User: What chemical problem does this site on the universal stress protein UspA from Halobacteria pose?

Expert: It combines an exposed strand edge, whose backbone offers hydrogen bonds, with a greasy patch bordered by charges. A binder has to pair with one and cover the other. All structures and outcomes here are computed, and none has been checked by experiment.

User: The target is: MKFLVAVDGSEESENALAYAADIADAMDGSITIVYAADPTVRDEGGDEPNVSLWDADRRLTLESVADVEQRGLDLLEDAADFAAELGQDVEVELLYGDPVTEISDYADEKGFDAIFVGHRGRSERTDAMVGSVAKSIVERATIPVTVVR

The starting 94-residue minibinder is: SMTPEEKAEREELRRKLEGSRIFLEKHLSAIDEKGISTDGVEIFVELPGLKLKVVPKLKGADKEAELDESKLTPPQVVDTRQFMKDVIEIIESQ

Modelled complex:
């Protein structure tokens, strides 16, 4: 069976990967780790007085593809290293775009059997709330989704 | 009569239901054989075409964040093993 594990550097996504590793080991399953990077970045100081509104809007909605790619690759490398410590040789894939859409569509396109996600993402507001990304993946997915705290 | 698109959609649905059943059965077997803890683990399975959607609700998603500490992210006690058995039975009854 093919398992897709979505990570974002949060403790909950690492817990999801650890659980998926235990299950994959027991089931002789394979793991692919994905991270969905948003290539658009908003500069918090984007009100520079010497920058035209058109130029500022373009800079605020675009980040260097290389920077976004490098951050995603570093995150996936760390996740793969963690999986290797758990005895799992995994594949990694960097996706670009909205996490909910990209992760669920990738799972369907590549014929995955199950998705594993953390209960809450890195940017979530509080520990008391289930992450909007996890909830939306559950609602969109057509295969089992395992949510791990 | 069904269109080719409708036939393809029905076949994909059957394939996904069978895949979900196999995953749940093997997952249950793995938990039992290896003694894997399901604390803090919830499994969501949509059963399209069966007119039933069996999805345990993620409790924190429905609440405002302004709860006292005794209510903030309490571990949800979900019988994950029984949930998997129940879903397998629903799929097999179709």
């Amino acid at each position: 069976m093919k398992f897709l594990v979505a990570v974002d550097g949060s403790e909950e996504s690492e817990n999801a990967l650890a659980y998926a590793a235990d299950i994959a080991d027991a089931m002789d399953g394979s793991i692919t780790i994905v991270y969905a990077a948003d290539p658009t970045v908003r500069d918090e100081g984007g009100d520079e007085p010497n920058v035209s509104l058109w130029d500022a809007d373009r800079r605020l909605t675009l980040e260097s593809v290389a920077d976004v790619e490098q951050r995603g690759l570093d995150l996936l490398e760390d996740a793969a290293d963690f999986a290797a410590e758990l005895g799992q040789d995994v594949e990694v894939e960097l996706l670009y775009g909205d996490p909910v859409t990209e992760i669920s569509d990738y799972a369907d396109e590549k014929g995955f059997d199950a998705i594993f996600v953390g209960h809450r993402g890195r940017s979530e507001r509080t520990d008391a709330m289930v992450g909007s990304v996890a909830k939306s993946i559950v609602e969109r997915a057509t295969i089992p989704v395992t949510v791990v705290r | 009569s069904m269109t080719p698109e409708e036939k393809a959609e029905r076949e994909e649905l059957r394939r996904k239901l069978e895949g979900s059943r196999i995953f749940l059965e093997k997952h249950l077997s793995a938990i039992d054989e290896k003694g894997i803890s399901t604390d803090g683990v919830e499994i969501f399975v949509e059963l399209p075409g069966l007119k039933l959607k069996v999805v345990p609700k993620l409790k924190g998603a429905d609440k405002e964040a302004e709860l006292d500490e005794s209510k903030l992210t309490p571990p949800q006690v979900v019988d994950t093993r029984q949930f998997m058995k129940d879903v397998i039975e629903i799929i097999e009854s179709q």

How do they meet?

Expert: The binder's first strand pairs with the target from Val145 to Arg149, while its first helix covers the neighbouring patch. Each mutant changes the running best binder, initially this one, and is compared with it.

User: Binder Lys16 hydrogen-bonds to target Thr142, binder Gly40 pairs backbones with target Arg149, and binder Gly60 has no stable contact. Could Lys16→Glu, Gly40→Ile and Gly60→Met weaken the interaction?

Expert: Yes, they likely weaken it. Ile40 keeps the backbone bond and Met60 stays clear, but Glu16 loses the target threonine. That loss may be responsible, though the mutations aren't tested separately.

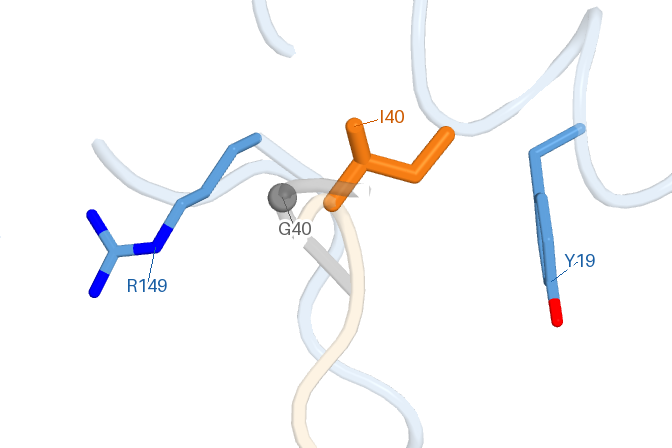
Gly40→Ile beside target Tyr19 and Arg149, with the old residue gray, the new one orange and the target blue. These views use one predicted model apiece and draw its polar contacts as dashes; the text counts only contacts that most of the models share.

User: Binder Phe23 sits against target Met1, Phe3, Ala114, Phe116 and Pro144. Binder Glu42 and Phe44 pair with the target strand, Phe44 also touching target Val138 and Val147. Do Phe23→Tyr, Glu42→Asp and Phe44→Leu leave affinity intact?

Expert: Yes, predicted affinity is about the same. Tyr23 trades target Phe116 for Met27, Asp42 forms a salt bridge with target Arg149, and Leu44 loses target Val147. Ring, charge and backbone pairing all survive, which may explain the tolerance.

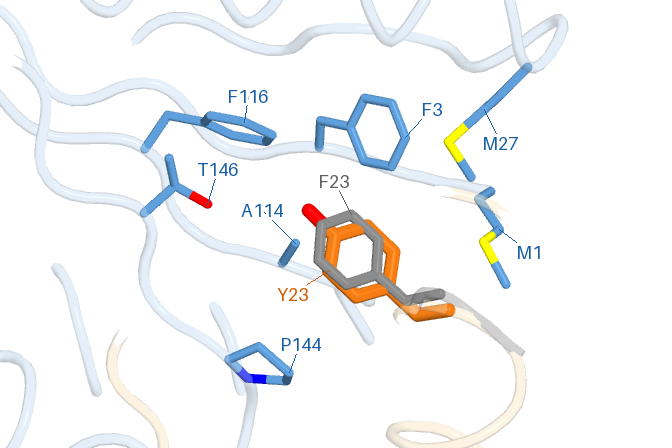
Phe23→Tyr among target Met1, Phe3, Met27, Ala114, Phe116 and Pro144.

User: Binder Ile22 rests on target Met1, binder Ser37 grazes target Tyr19, and Gly40 makes its backbone bond. With Ile22→Phe, Ser37→Trp and Gly40→Trp, would the binder lose grip?

Expert: Yes, its predicted grip loosens greatly, and no reliable bound arrangement emerges. The bulky rings may crowd the interface or distort the binder's loop.

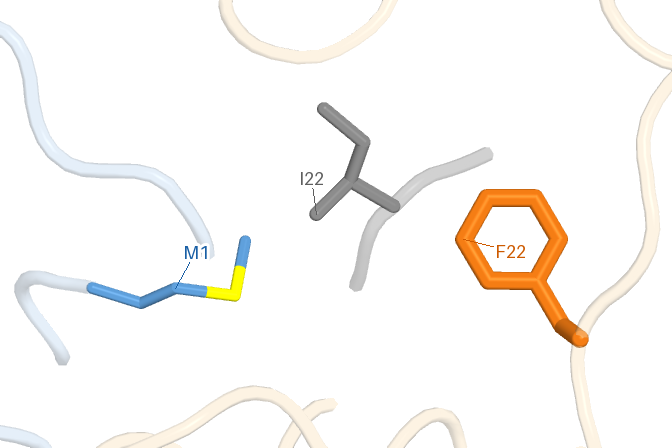
Ile22→Phe near target Met1, with the mutant overlaid on the earlier pose.

User: Binder Thr73, in a loop, only brushes target Met129. Is Thr73→Ile a gain, a loss or neutral for binding?

Expert: Neutral, as modelled. Ile73 makes no lasting contact, so the extra hydrophobic surface probably has nothing to cover.

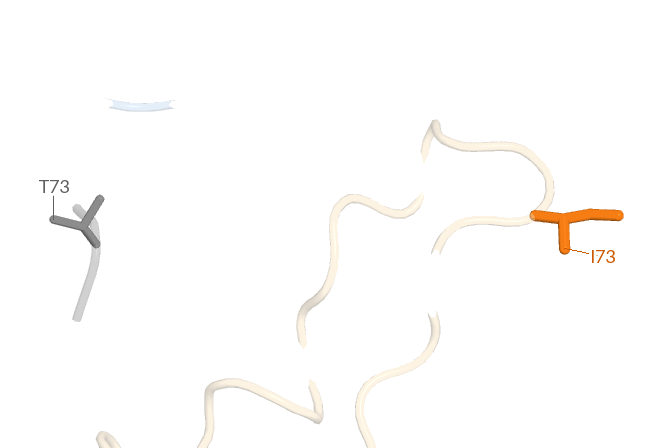
Thr73→Ile, with the old binder overlaid on the new pose and no target residue near enough to draw.

User: Binder Phe44 lies on target Val138 and Val147 and pairs with target Val145. Could Phe44→Gln weaken the interaction?

Expert: Unlikely; it should stay similar. Gln44 loses target Val147 but keeps the other valine and the backbone bond, suggesting the ring is dispensable.

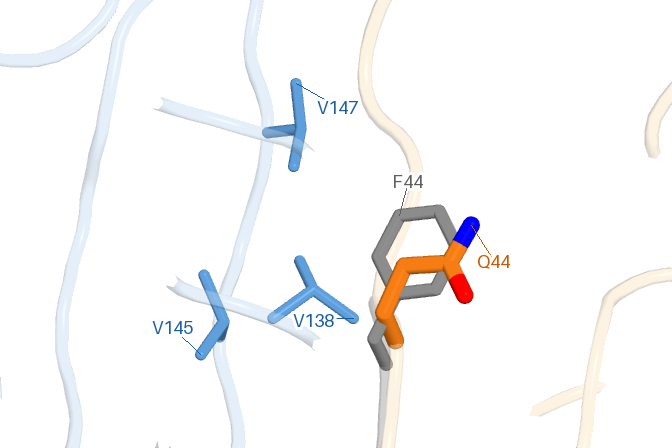
Phe44→Gln with target Val138, Val145 and Val147.

User: Binder Ser37 is at the fringe of target Tyr19. Does Ser37→Asn leave affinity intact?

Expert: Yes, predicted affinity holds. Asn37 is just as marginal, as expected for a small polar swap at the rim. Binder Lys51 gains backbone contacts at target Val138 and Ala141, without apparent benefit. The starting design remains the running best.

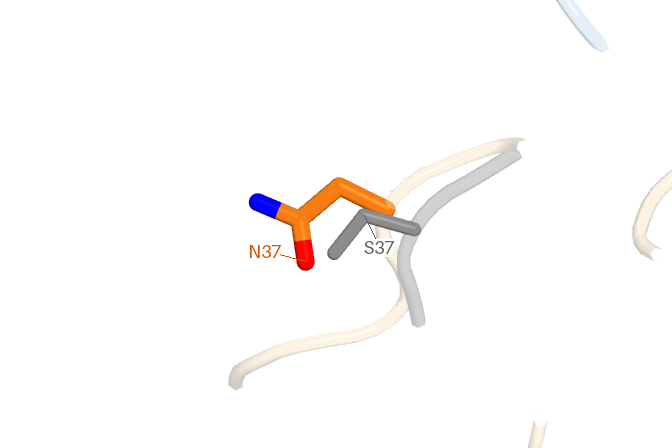
Ser37→Asn, with no target residue near enough to draw.

User: Binder Glu46, on the first strand, skims target Glu139 and Ala141. Would Glu46→Gly lose grip?

Expert: No, its predicted grip tightens, and it becomes the running best. Gly46 itself makes little contact, but binder Pro48 reaches target Thr142, binder Lys51 bonds to the backbone of target Val138, and binder Phe23 trades target Phe116 for Met27. Removing an acid beside target Glu139 plausibly relieves repulsion and makes room.

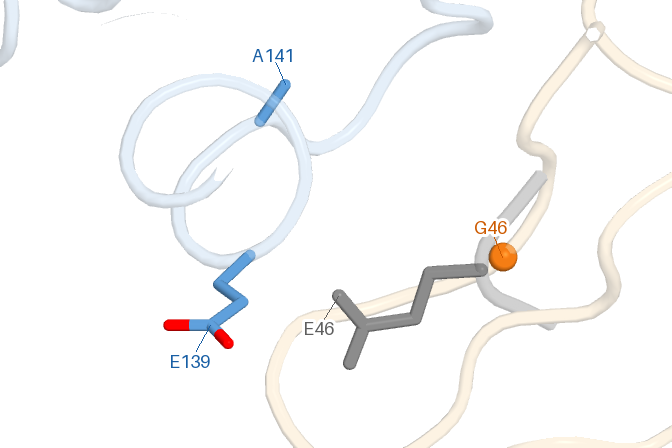
Glu46→Gly beside target Glu139 and Ala141.

User: Binder Ile43 now only grazes target Val145 and Thr146. How would you label Ile43→Phe?

Expert: A predicted loss. Phe43 presses against target Thr146, so contact actually increases. Perhaps the ring fits awkwardly between the paired strands and nearby helices, but the contacts don't settle it.

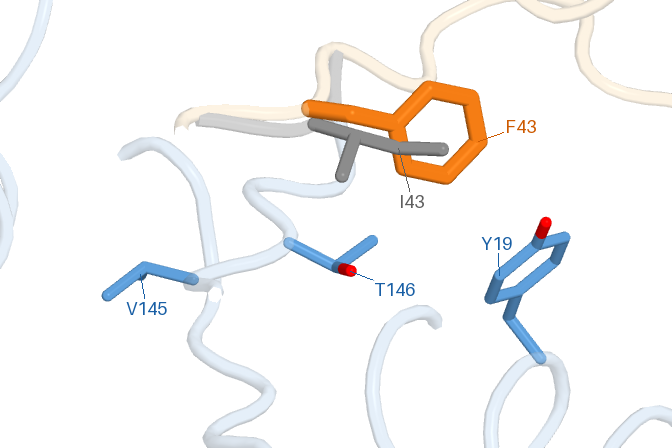
Ile43→Phe near target Tyr19, Val145 and Thr146.

User: Binder Glu42 pairs backbones with target Val147. Could Glu42→Arg weaken the interaction?

Expert: Yes, it likely does. The pairing persists, but binder Lys51 loses its hold on target Val138, Glu139 and Ala141. Arg42 also puts a positive charge near target Arg149, which probably repels it.

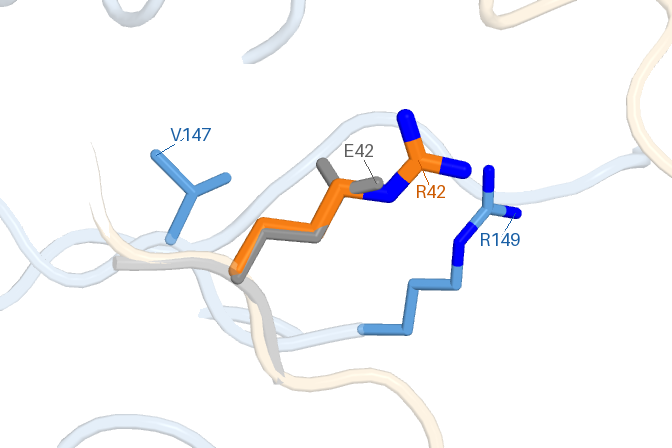
Glu42→Arg with target Val147 and Arg149.

User: Binder Leu47 lightly brushes target Ala141. Does Leu47→Thr leave affinity intact?

Expert: Yes, predicted affinity barely moves. Thr47 brushes the same alanine, so the leucine presumably contributes little in this design.

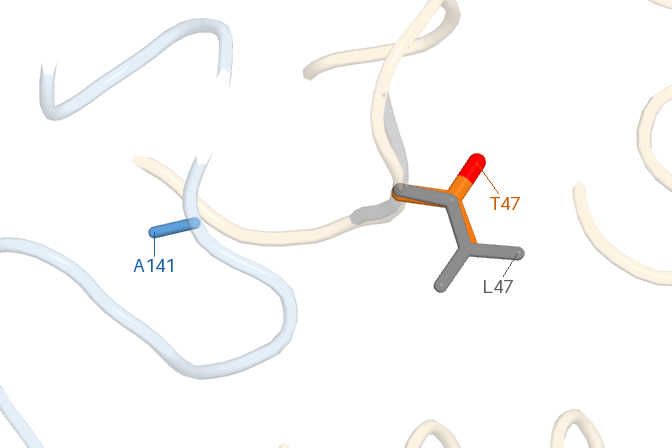
Leu47→Thr beside target Ala141.

User: Binder Lys16 now salt-bridges to target Asp108 as well as bonding to Thr142. Binder Val41 touches target Tyr19 and Val148, and binder Lys51 holds target Val138, Glu139 and Ala141. Would Lys16→His, Val41→Leu and Lys51→Tyr loosen the grip?

Expert: Yes, the modelled grip loosens sharply. His16 and Tyr51 still touch the target, but the salt bridge and both lysines' hydrogen bonds vanish, and Leu41 loses target Val148. Removing positive charges near target acids is a plausible cause, though the blame can't be divided.

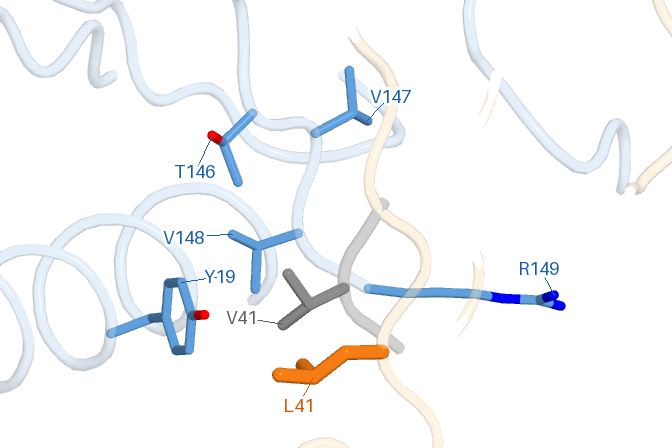
Val41→Leu among target Tyr19, Thr146, Val147, Val148 and Arg149.

User: Binder Phe23 fills the greasy patch, Leu47 skims target Ala141, and binder Pro48 rests on target Thr142. Are Phe23→Val, Leu47→Ile and Pro48→Arg a gain, a loss or neutral?

Expert: A predicted loss. Val23 reaches only target Met1 and Pro144, while Ile47 and Arg48 make no stable contact. Valine is probably too short to fill the patch, although the other mutations may contribute.

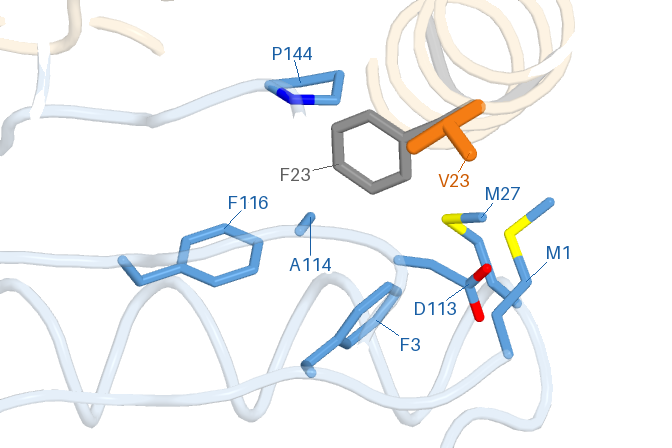
Phe23→Val among target Met1, Phe3, Met27, Ala114, Phe116 and Pro144.

User: Binder His27 hydrogen-bonds to target Tyr19 and touches target Ile23, with binder Phe23 and Pro48 as before. Could Phe23→His, His27→Arg and Pro48→Lys weaken the interaction?

Expert: Yes, a large weakening is predicted. His23 keeps only target Met1 and Phe3. Arg27 leaves the tyrosine, bonding to target Thr146 and reaching target Met27 and Phe116, while Lys48 makes only glancing contact. Polar groups in a greasy patch may cost more to bury than they repay.

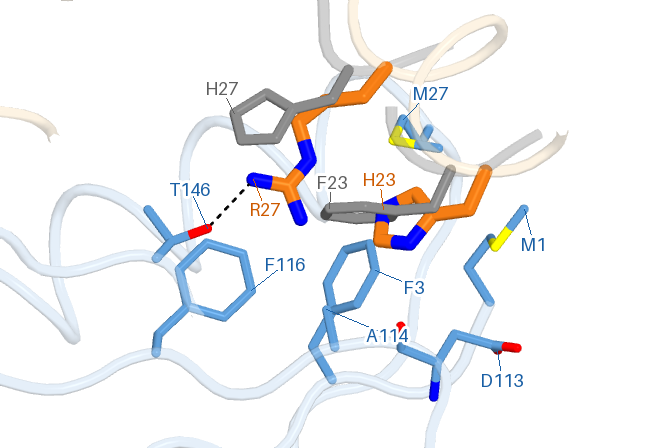
Phe23→His and His27→Arg near target Met1, Phe3, Met27, Phe116 and Thr146.

User: Binder Phe44 still covers target Val138 and Val147. Does Phe44→Ile leave affinity intact?

Expert: No, predicted affinity drops. Ile44 keeps the backbone bond and loses target Val147, but so do the tolerated glutamine and leucine. Here binder Lys51 also loses contacts. Branching next to the backbone may fit poorly, though those earlier mutants lack Gly46, so the comparison is imperfect.

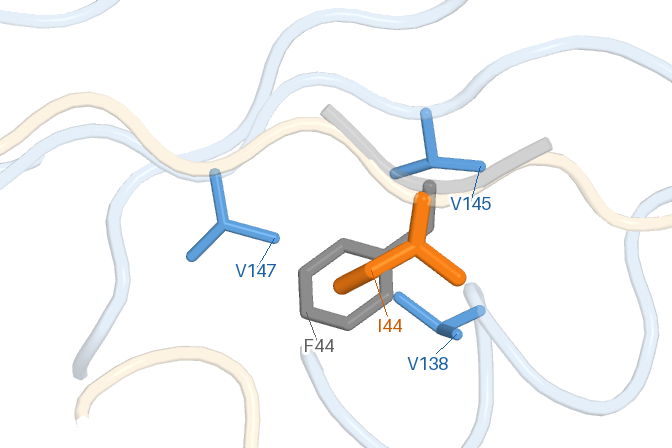
Phe44→Ile with target Val138, Val145 and Val147.

User: Binder Glu42's only stable contact is its backbone bond to target Val147. Would Glu42→Ala lose grip?

Expert: Yes, its predicted grip loosens. The bond remains, while binder Pro48 slips off target Thr142. With arginine also worse and aspartate tolerated alongside other mutations, a negative charge near target Arg149 seems useful even without a stable salt bridge.

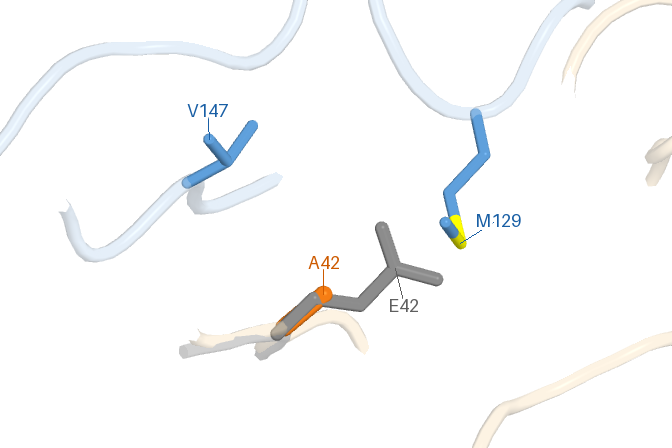
Glu42→Ala with target Met129 and Val147.

User: Binder Lys16 holds target Asp108 and Thr142, and binder Ser20 and Phe23 both touch target Pro144. How would you label Lys16→Trp, Ser20→Val and Phe23→Arg?

Expert: A large predicted loss, with no trustworthy placement of the binder. Removing the salt-bridging lysine while putting a charge into the greasy patch could undermine the helix's whole contact face.

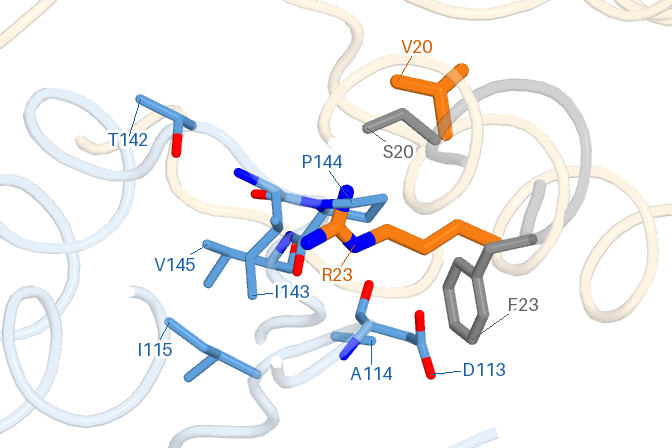
Phe23→Arg and Ser20→Val near target Ala114, Thr142, Ile143 and Pro144, overlaid on the earlier pose.

User: Binder Lys26 leans on target Met27, Gly46 grazes target Ala141 and Thr142, and binder Pro75 has no stable contact. Could Lys26→Glu, Gly46→Ser and Pro75→Glu weaken the interaction?

Expert: Unlikely; they should strengthen it, and this mutant becomes the running best. Ser46 hydrogen-bonds to the backbone of target Val138, which binder Lys51 releases. Binder Phe23 returns from target Met27 to Phe116. Glu26 makes only faint contact and Glu75 none that lasts. A small, uncharged hydrogen-bond donor at 46 is an attractive explanation, but its effect isn't isolated.

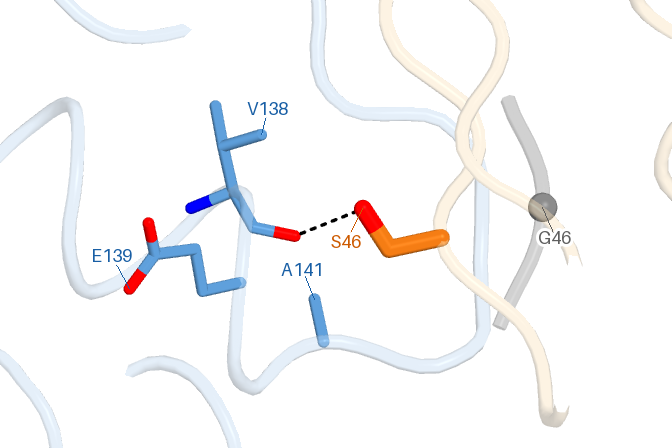
Gly46→Ser with target Val138, Glu139 and Ala141.

User: Binder Ile22 touches target Met1, binder Glu26 skims target Met1 and Met27, and Lys51 now just grazes target Glu139. Do Ile22→Thr, Glu26→Ser and Lys51→Glu leave affinity intact?

Expert: No, predicted affinity falls steeply. Thr22 and Ser26 touch target Met1 and Met27 respectively, but Glu51 has no stable contact. Binder Ser46 loses its hydrogen bond, and binder Val45 and Leu47 leave target Pro144 and Thr142. Repulsion between Glu51 and target Glu139 could be displacing that stretch, though the other mutations may share the blame.

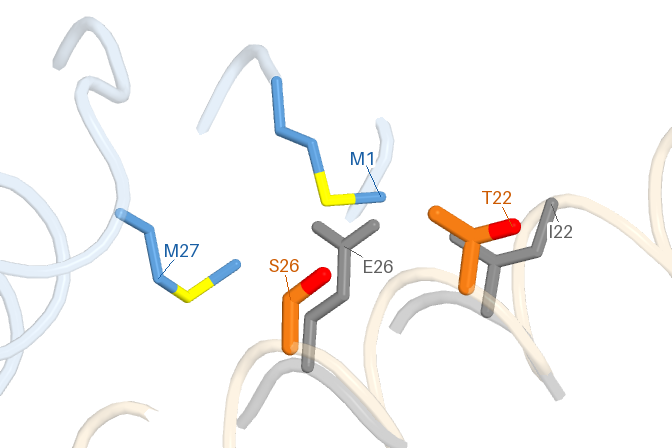
Ile22→Thr and Glu26→Ser near target Met1 and Met27.

User: Which design is best overall?

Expert: The one carrying Lys26→Glu, Glu46→Ser and Pro75→Glu relative to the start. It is predicted to bind far better, with a confidently modelled interface.

Its sequence is: SMTPEEKAEREELRRKLEGSRIFLEEHLSAIDEKGISTDGVEIFVSLPGLKLKVVPKLKGADKEAELDESKLTPEQVVDTRQFMKDVIEIIESQ

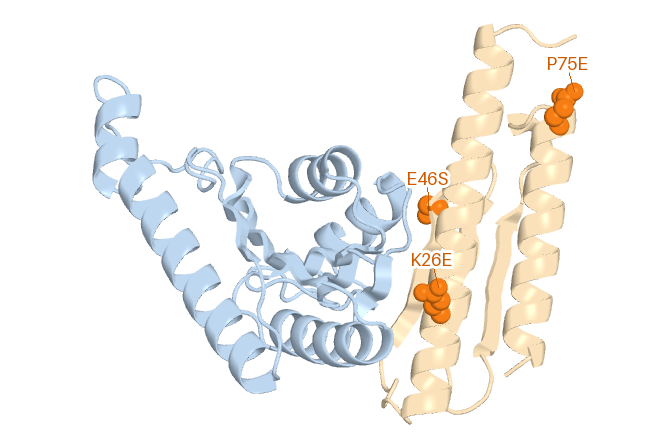
The final complex, with the target pale blue, the binder pale orange and the changed side chains as orange spheres.

User: So what does this target want from a binder?

Expert: The predictions favor backbone pairing from binder positions 40, 42 and 44 to target Arg149, Val147 and Val145. Along that binder strand, they favor an acid at 42, isoleucine over phenylalanine at 43, phenylalanine or glutamine at 44, and a small uncharged residue at 46. Binder Ile36 and Val41 cover target Tyr19 in the best design.

On the binder's helix, they favor an aromatic ring at 23 for the patch around target Phe3 and Pro144, lysine at 16 for target Asp108 and Thr142, and histidine at 27 for target Tyr19. Those preferences, like that for lysine at 51, rest on combined mutations and are less certain.

They disfavor acids facing target Glu139, a positive charge beside target Arg149, small or strongly polar side chains in the greasy patch, and several bulky additions at the rim.